# Fitting a minibinder to a greasy patch with a charged rim

How does a small protein cover a greasy patch that is bordered by charges of both signs? Burying nonpolar side chains is generally favorable, but taking water away from a charged group is costly unless a partner replaces it. That was the problem posed by our target, an acylphosphatase-like domain-containing protein from Alphaproteobacteria.

The target sequence: MQIDHVTFTFTGQIPRESFAEFAQHRASRLSITLTTVMQNDAVAKLQVIGQRDLVDAFEMALSLGPQDCIVHKVTRQADNPAKGEET

The starting binder, 68 residues long: SEEEIEALLEEVKELATNDDAFDRLTREFIRALGKPPSAWTEEELIAALRFLIKGLKEAIAKEAAENN

Co-folded model of the target and the binder:
Amino acid sequence: MQIDHVTFTFTGQIPRESFAEFAQHRASRLSITLTTVMQNDAVAKLQVIGQRDLVDAFEMALSLGPQDCIVHKVTRQADNPAKGEET
Amino acid sequence: SEEEIEALLEEVKELATNDDAFDRLTREFIRALGKPPSAWTEEELIAALRFLIKGLKEAIAKEAAENN
Repeated sequence: MQIDHVTFTFTGQIPRESFAEFAQHRASRLSITLTTVMQNDAVAKLQVIGQRDLVDAFEMALSLGPQDCIVHKVTRQADNPAKGEET
Repeated sequence: SEEEIEALLEEVKELATNDDAFDRLTREFIRALGKPPSAWTEEELIAALRFLIKGLKEAIAKEAAENN
């Protein structure tokens, strides 16, 4: 079992409230810890912590999105805990 | 074949009424390819969407049969 710590960036036509609710719902079902870094109607940057297989399923579900969202691009970046904070 | 992908995505969205079935089918296909969706080629994405459409239709048909 491997725990992944990943940052996703979703871009497209993603109404903020609908996409955020969808993301939180799927994270809950998949036992994923979800933190929203940035979100508006065009971009959602989400940090997730979860089991690798479940994080992969989360990525697929969010790439599809709810009925009122169209996701054009998904990028995935593994978080590096050894990397210094830039706050 | 971006038009094909868009049509397949719309069909999956219409069929994805069962979250458990969607998640199960997605995990099966990801495991078969051994890499996450962000690493798939266009052809692999198309194959995944067709796999999902088939599996979701079967799940819907099974639920309908169980309710009769």

On the target, A57, M60, A61 and L64 formed the patch, flanked by basic R26 and R29 and acidic D53, D56 and E59. The binder met it mainly with helix 2, helped by helix 1 and the loop leading into helix 3.

All structures and binding outcomes here came from computer predictions, and none was measured. Each step made one or more swaps in the best design so far and was judged against it.

## Step 1

D23→W + I30→F + S38→N was predicted to bind far more weakly. The binder's D23 had formed salt bridges with target R26 and R29, I30 had rested against target D56, and S38 had hydrogen-bonded to target E59. The variant could not be placed reliably, so lost charge pairing and added bulk were only possible explanations.

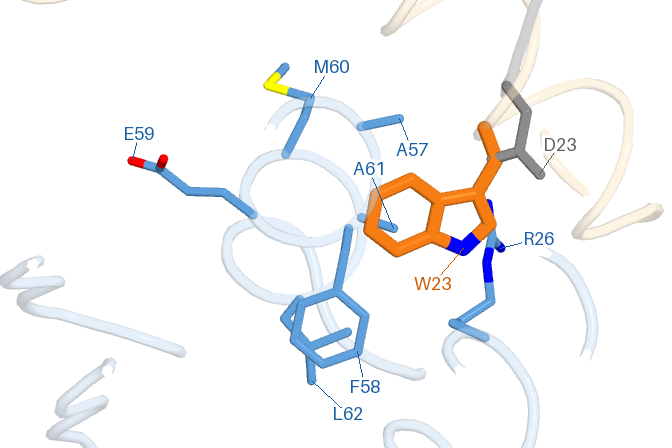
D23→W laid onto the earlier pose near target R26, A57 and A61, with the old side chain gray, the new one orange and target residues blue. Here and below, any dashes link polar atoms that lie close in one sampled model; a bond that most other predictions lack is treated as absent in the text.

## Step 2

W40→Y left predicted binding essentially unchanged, and the starting design stayed. In the binder's loop, tryptophan had leaned on target M60, whereas the smaller tyrosine hardly reached it. That contact apparently contributed little.

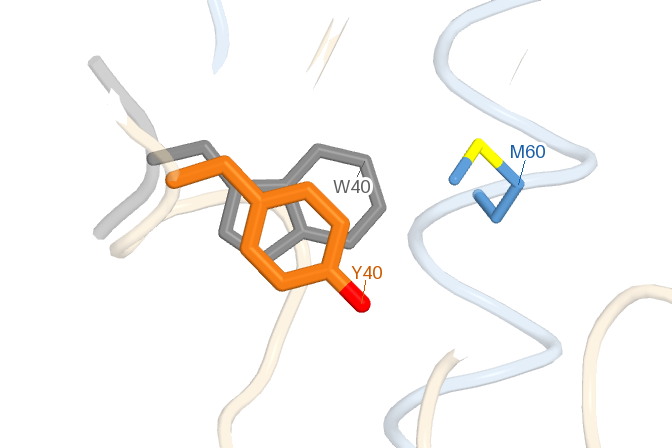
W40→Y beside target M60.

## Step 3

With D19→H + D23→P + I30→N, predicted affinity was again about level, and the swaps were not kept. Helix 2 lost its salt bridges to target R26 and R29 and its contact with D56. Its new H19 and P23 only grazed target Q51 and D53, respectively, and N30 had no lasting partner. The binder sat in a different pose, however, so this said little about what the original arrangement needed.

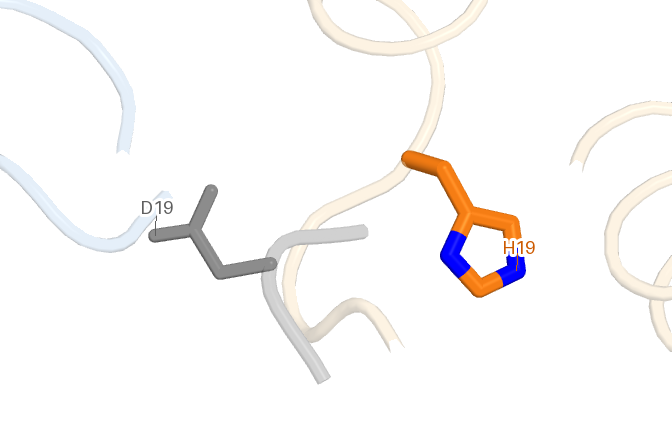
D19→H, with the old binder laid onto the new pose and no target residue close enough to draw.

## Step 4

The calculation disfavored D20→Q + T26→V + S38→Y. The binder's D20 had paired with target R29, T26 had sat against target A57 and M60, and S38 had hydrogen-bonded to target E59. No dependable model of the new complex emerged, leaving the cause unresolved.

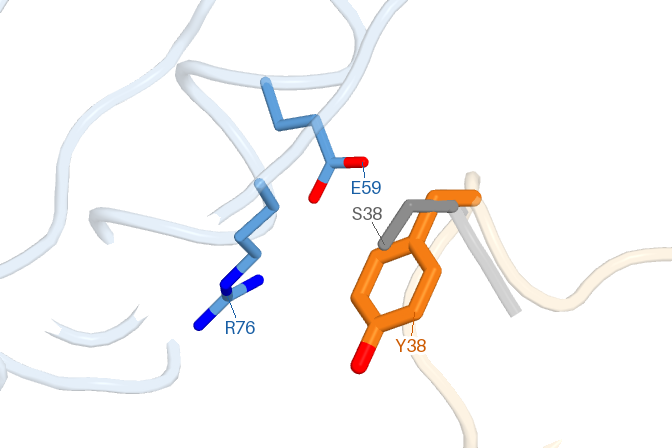
S38→Y with target E59 and R76.

## Step 5

L9→K improved predicted binding and was carried forward. On helix 1, leucine had only skimmed target L64, while lysine settled against it. Lysine has a long hydrocarbon stem beneath its charge, which may have covered the edge of the patch while leaving the tip in water. The gain came although the binder's K13 lost its hydrogen bond to the backbone of target L64.

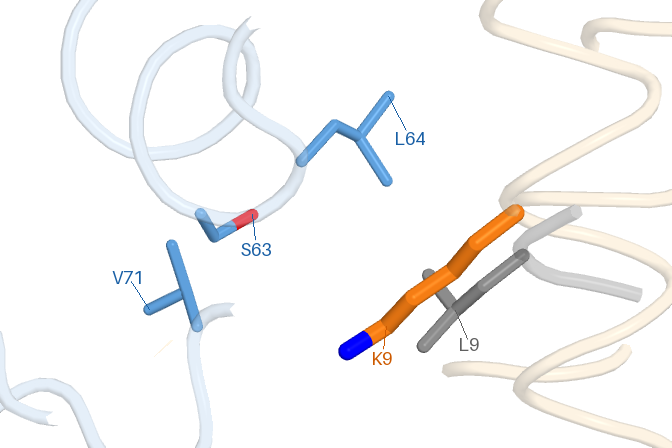
L9→K near target S63, L64 and V71.

## Step 6

Predicted affinity decreased with K13→F. This helix 1 lysine had lain against target L64 and hydrogen-bonded to the backbone of C69. Phenylalanine lay against target P66 and Q67 instead. Its ring cannot donate that hydrogen bond, and the new packing apparently did not make up the difference.

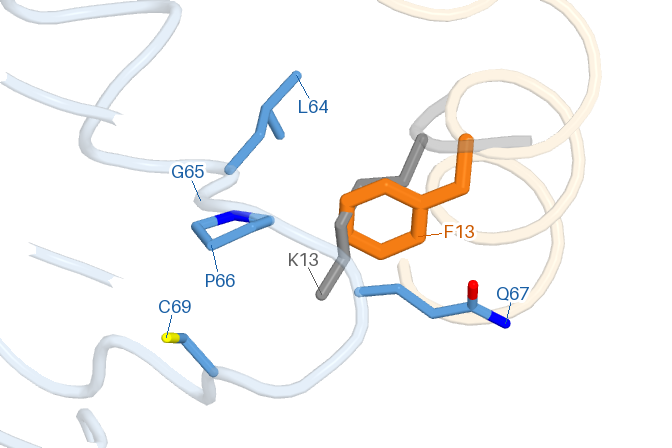
K13→F beside target L64, P66, Q67 and C69.

## Step 7

D20→E + F22→W + W40→Y was predicted to bind more tightly and became the best design so far. On helix 2, W22 kept phenylalanine's contacts with target R26, A61 and L64, while E20 gave up the salt bridge to target R29. The loop's Y40 had no persistent target contact. Elsewhere, the binder's F29 came onto target M60, and its D19 stopped packing against target R26. Repacking over the patch might explain the gain, but no single swap could be credited.

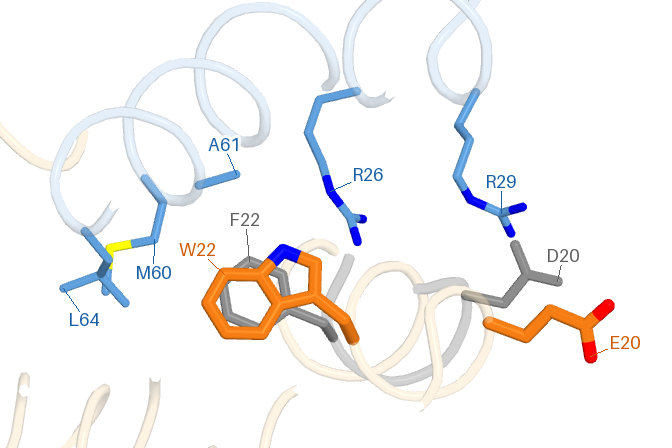
F22→W and D20→E with target R26, R29, M60, A61 and L64.

## Step 8

V12→M + R31→G + L49→F sharply reduced predicted binding. The contacts did not explain so large a drop. The binder's M12 still met target L64, position 49 remained marginal, and position 31 had no stable contact before or after. Its K9 even gained a hydrogen bond to the backbone of target V71. Flexible glycine might have destabilized helix 2, but that was conjecture.

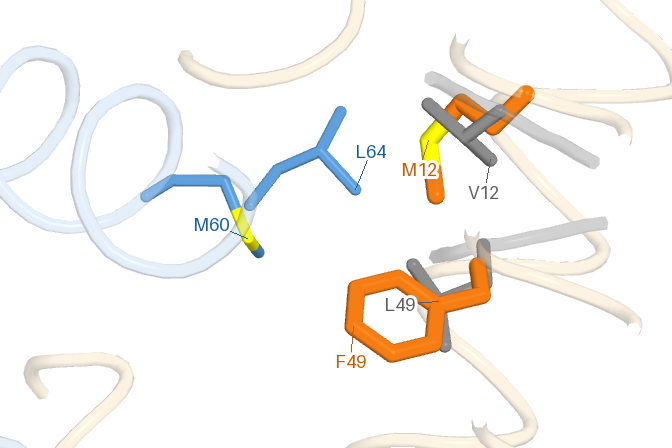
V12→M and L49→F near target M60 and L64.

## Step 9

E14→S + P37→I + S38→R was strongly disfavored by the calculation. In the loop, R38 replaced serine's hydrogen bonds with salt bridges to target D56 and E59, but also brought its positive charge close to target R76. The binder's I37 lost proline's contact with target D56, while position 14 stayed peripheral. Farther off, its V12 and K13 left target L64, and T26 left target A57. Repulsion or altered seating may have outweighed the new salt bridges.

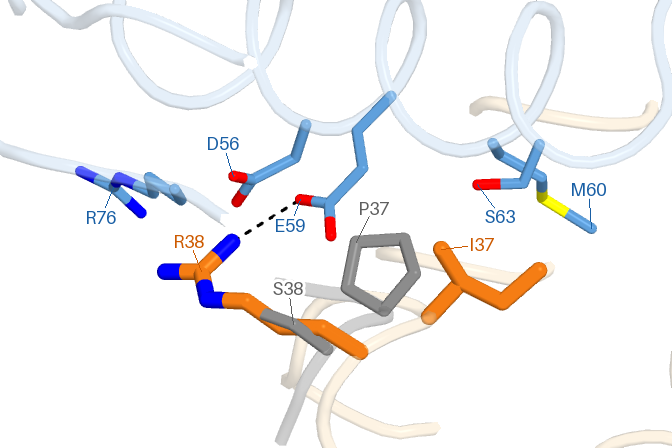
P37→I and S38→R among target D56, E59, M60 and R76.

## Step 10

Predicted affinity fell steeply with K13→I + L45→I + L52→R. The binder's K13 had contacted target L64, Q67 and the backbone of C69, while L45 and L52 on helix 3 had just brushed target M60. The variant's position was too uncertain to interpret. Losing lysine's hydrogen bond and putting a charge near the greasy patch were both plausible costs.

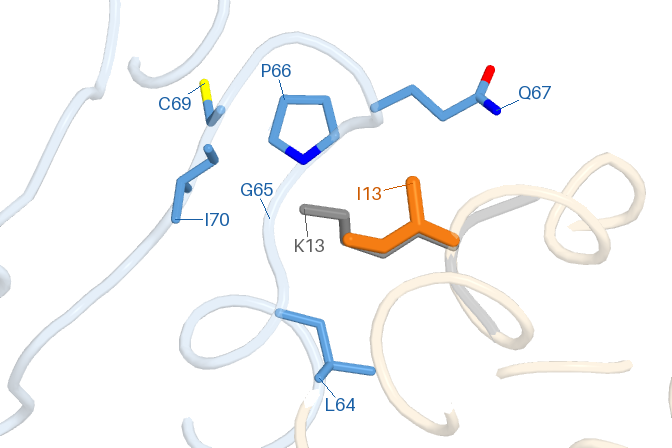
K13→I laid onto the earlier pose, alongside target L64, Q67 and C69.

## Step 11

D23→N alone was predicted to bind much more weakly. On helix 2, aspartate had formed salt bridges with target R26 and R29, whereas asparagine offered only a hydrogen bond to R26. The side chains are almost identical in size and shape, so the missing negative charge was the likely cause.

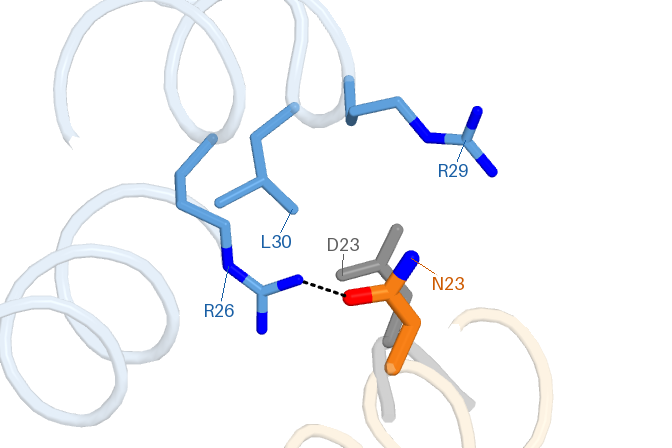
D23→N facing target R26, R29 and L30.

## Step 12

Predicted binding was reduced by F29→M + P36→R + S38→H. The loop's P36 had scarcely met the target, but R36 formed salt bridges with target D4 and D56 while approaching the like charges of R52 and R76. The binder's H38 kept a backbone hydrogen bond to target E59 and pressed against R76. Its M29 retained contact with target M60, but T26 came away from target A57 and M60. Here too, attraction at the rim may have cost repulsion and central packing.

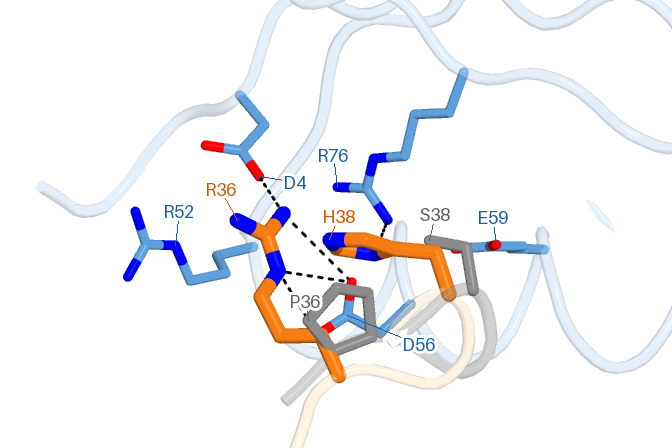
P36→R and S38→H with target D4, R52, D56, E59 and R76.

## Step 13

The calculation favored W22→F + T26→L + R27→I, making this the best design so far. All three swaps lay on helix 2. The restored F22 kept the same partners, and I27 met target L54 as arginine had. Where threonine had covered target A57 and M60, L26 covered M60 and A61. The binder's R31 gained packing against target D53, while F29 withdrew from target M60. Leucine plausibly suited the nonpolar patch, and removing a positive charge near the target's arginines may have helped, but neither effect was isolated.

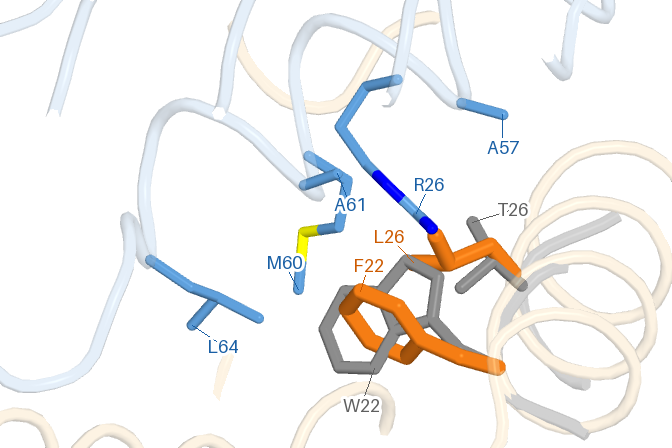
W22→F and T26→L against target R26, A57, M60, A61 and L64.

## Step 14

K13→S + P37→I + S38→K brought a large decrease in predicted affinity. The binder's short S13 lost the hydrogen bonds to target Q67 and C69, and I37 lost contact with target D56. Its K38 lacked the backbone hydrogen bond to target E59 and sat against positively charged R76. Helix 2 contacts also shifted, so disruption at both ends of the interface was a reasonable explanation.

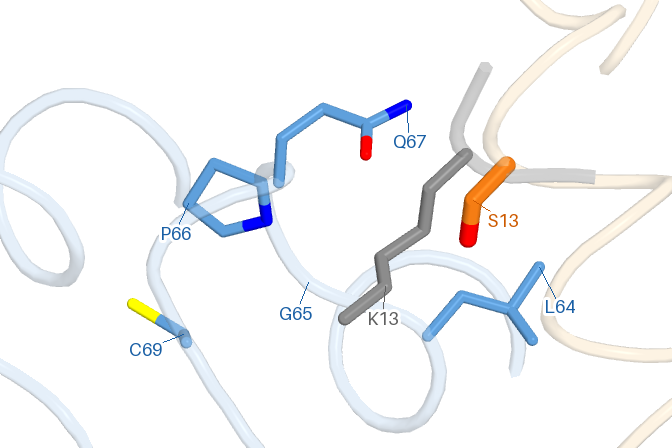
K13→S near target L64, G65, Q67 and C69.

## Step 15

L26→V + A47→E + A48→M was predicted to bind more weakly. The binder's V26 touched target A57 and M60, as threonine once had, and no longer reached A61. On helix 3, M48 gained packing against target M60, while position 47 stayed out of contact. The binder's D19, D23 and R31 lost packing against target H25, R29 and D53, respectively, though D19 gained it against R26. Valine may have been too short, but it was not tested alone.

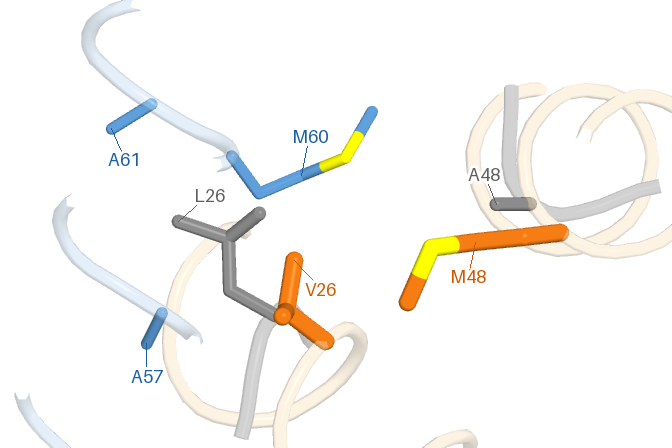
L26→V and A48→M over target A57, M60 and A61.

## Step 16

With R31→N + P37→Y + S38→H, predicted binding was greatly reduced. On helix 2, N31 lost arginine's salt bridge to target D53. In the loop, Y37 exchanged contact with target D56 for S63, and H38 traded the backbone hydrogen bond for side-chain bonds to target E59 and R76. The lost charge pair or a reshaped loop could have been responsible.

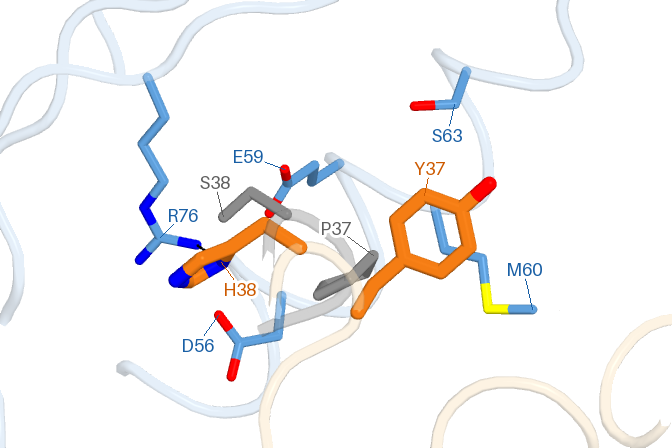
P37→Y and S38→H among target D56, E59, M60, S63 and R76.

## What the predictions favored

The overall best design came from step 13 and was predicted to bind far more tightly than the start, with a confidently modelled interface. It carried L9→K + D20→E + T26→L + R27→I + W40→Y.

Its sequence: SEEEIEALKEEVKELATNDEAFDRLLIEFIRALGKPPSAYTEEELIAALRFLIKGLKEAIAKEAAENN

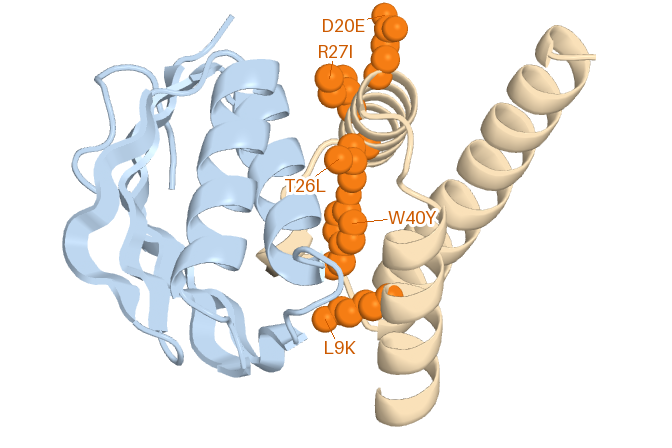
The whole final complex, with the target pale blue, the binder pale orange and side chains that differ from the start as orange spheres.

The predictions favored a nonpolar center, with the binder's V12, F22, L26, I27, I30, L45 and L49 covering target L54, A57, M60, A61 and L64. Position 22 accepted either phenylalanine or tryptophan, while the support for L26 and I27 came from combined swaps.

Single swaps gave the clearest preferences. In this pose, the calculation favored a negative charge at binder position 23, facing target R26 and R29. It also favored lysine at 9, against target L64, and at 13, reaching the backbone of target C69. The binder's D19 and R31 supplied further salt bridges, though their individual value was not isolated.

Every variant that replaced the binder's K13, P37 or S38 was disfavored, although the loop positions were never changed alone. On balance, the predictions favored keeping proline and a small serine beside target E59, and avoiding bulky or positive loop side chains near target R76.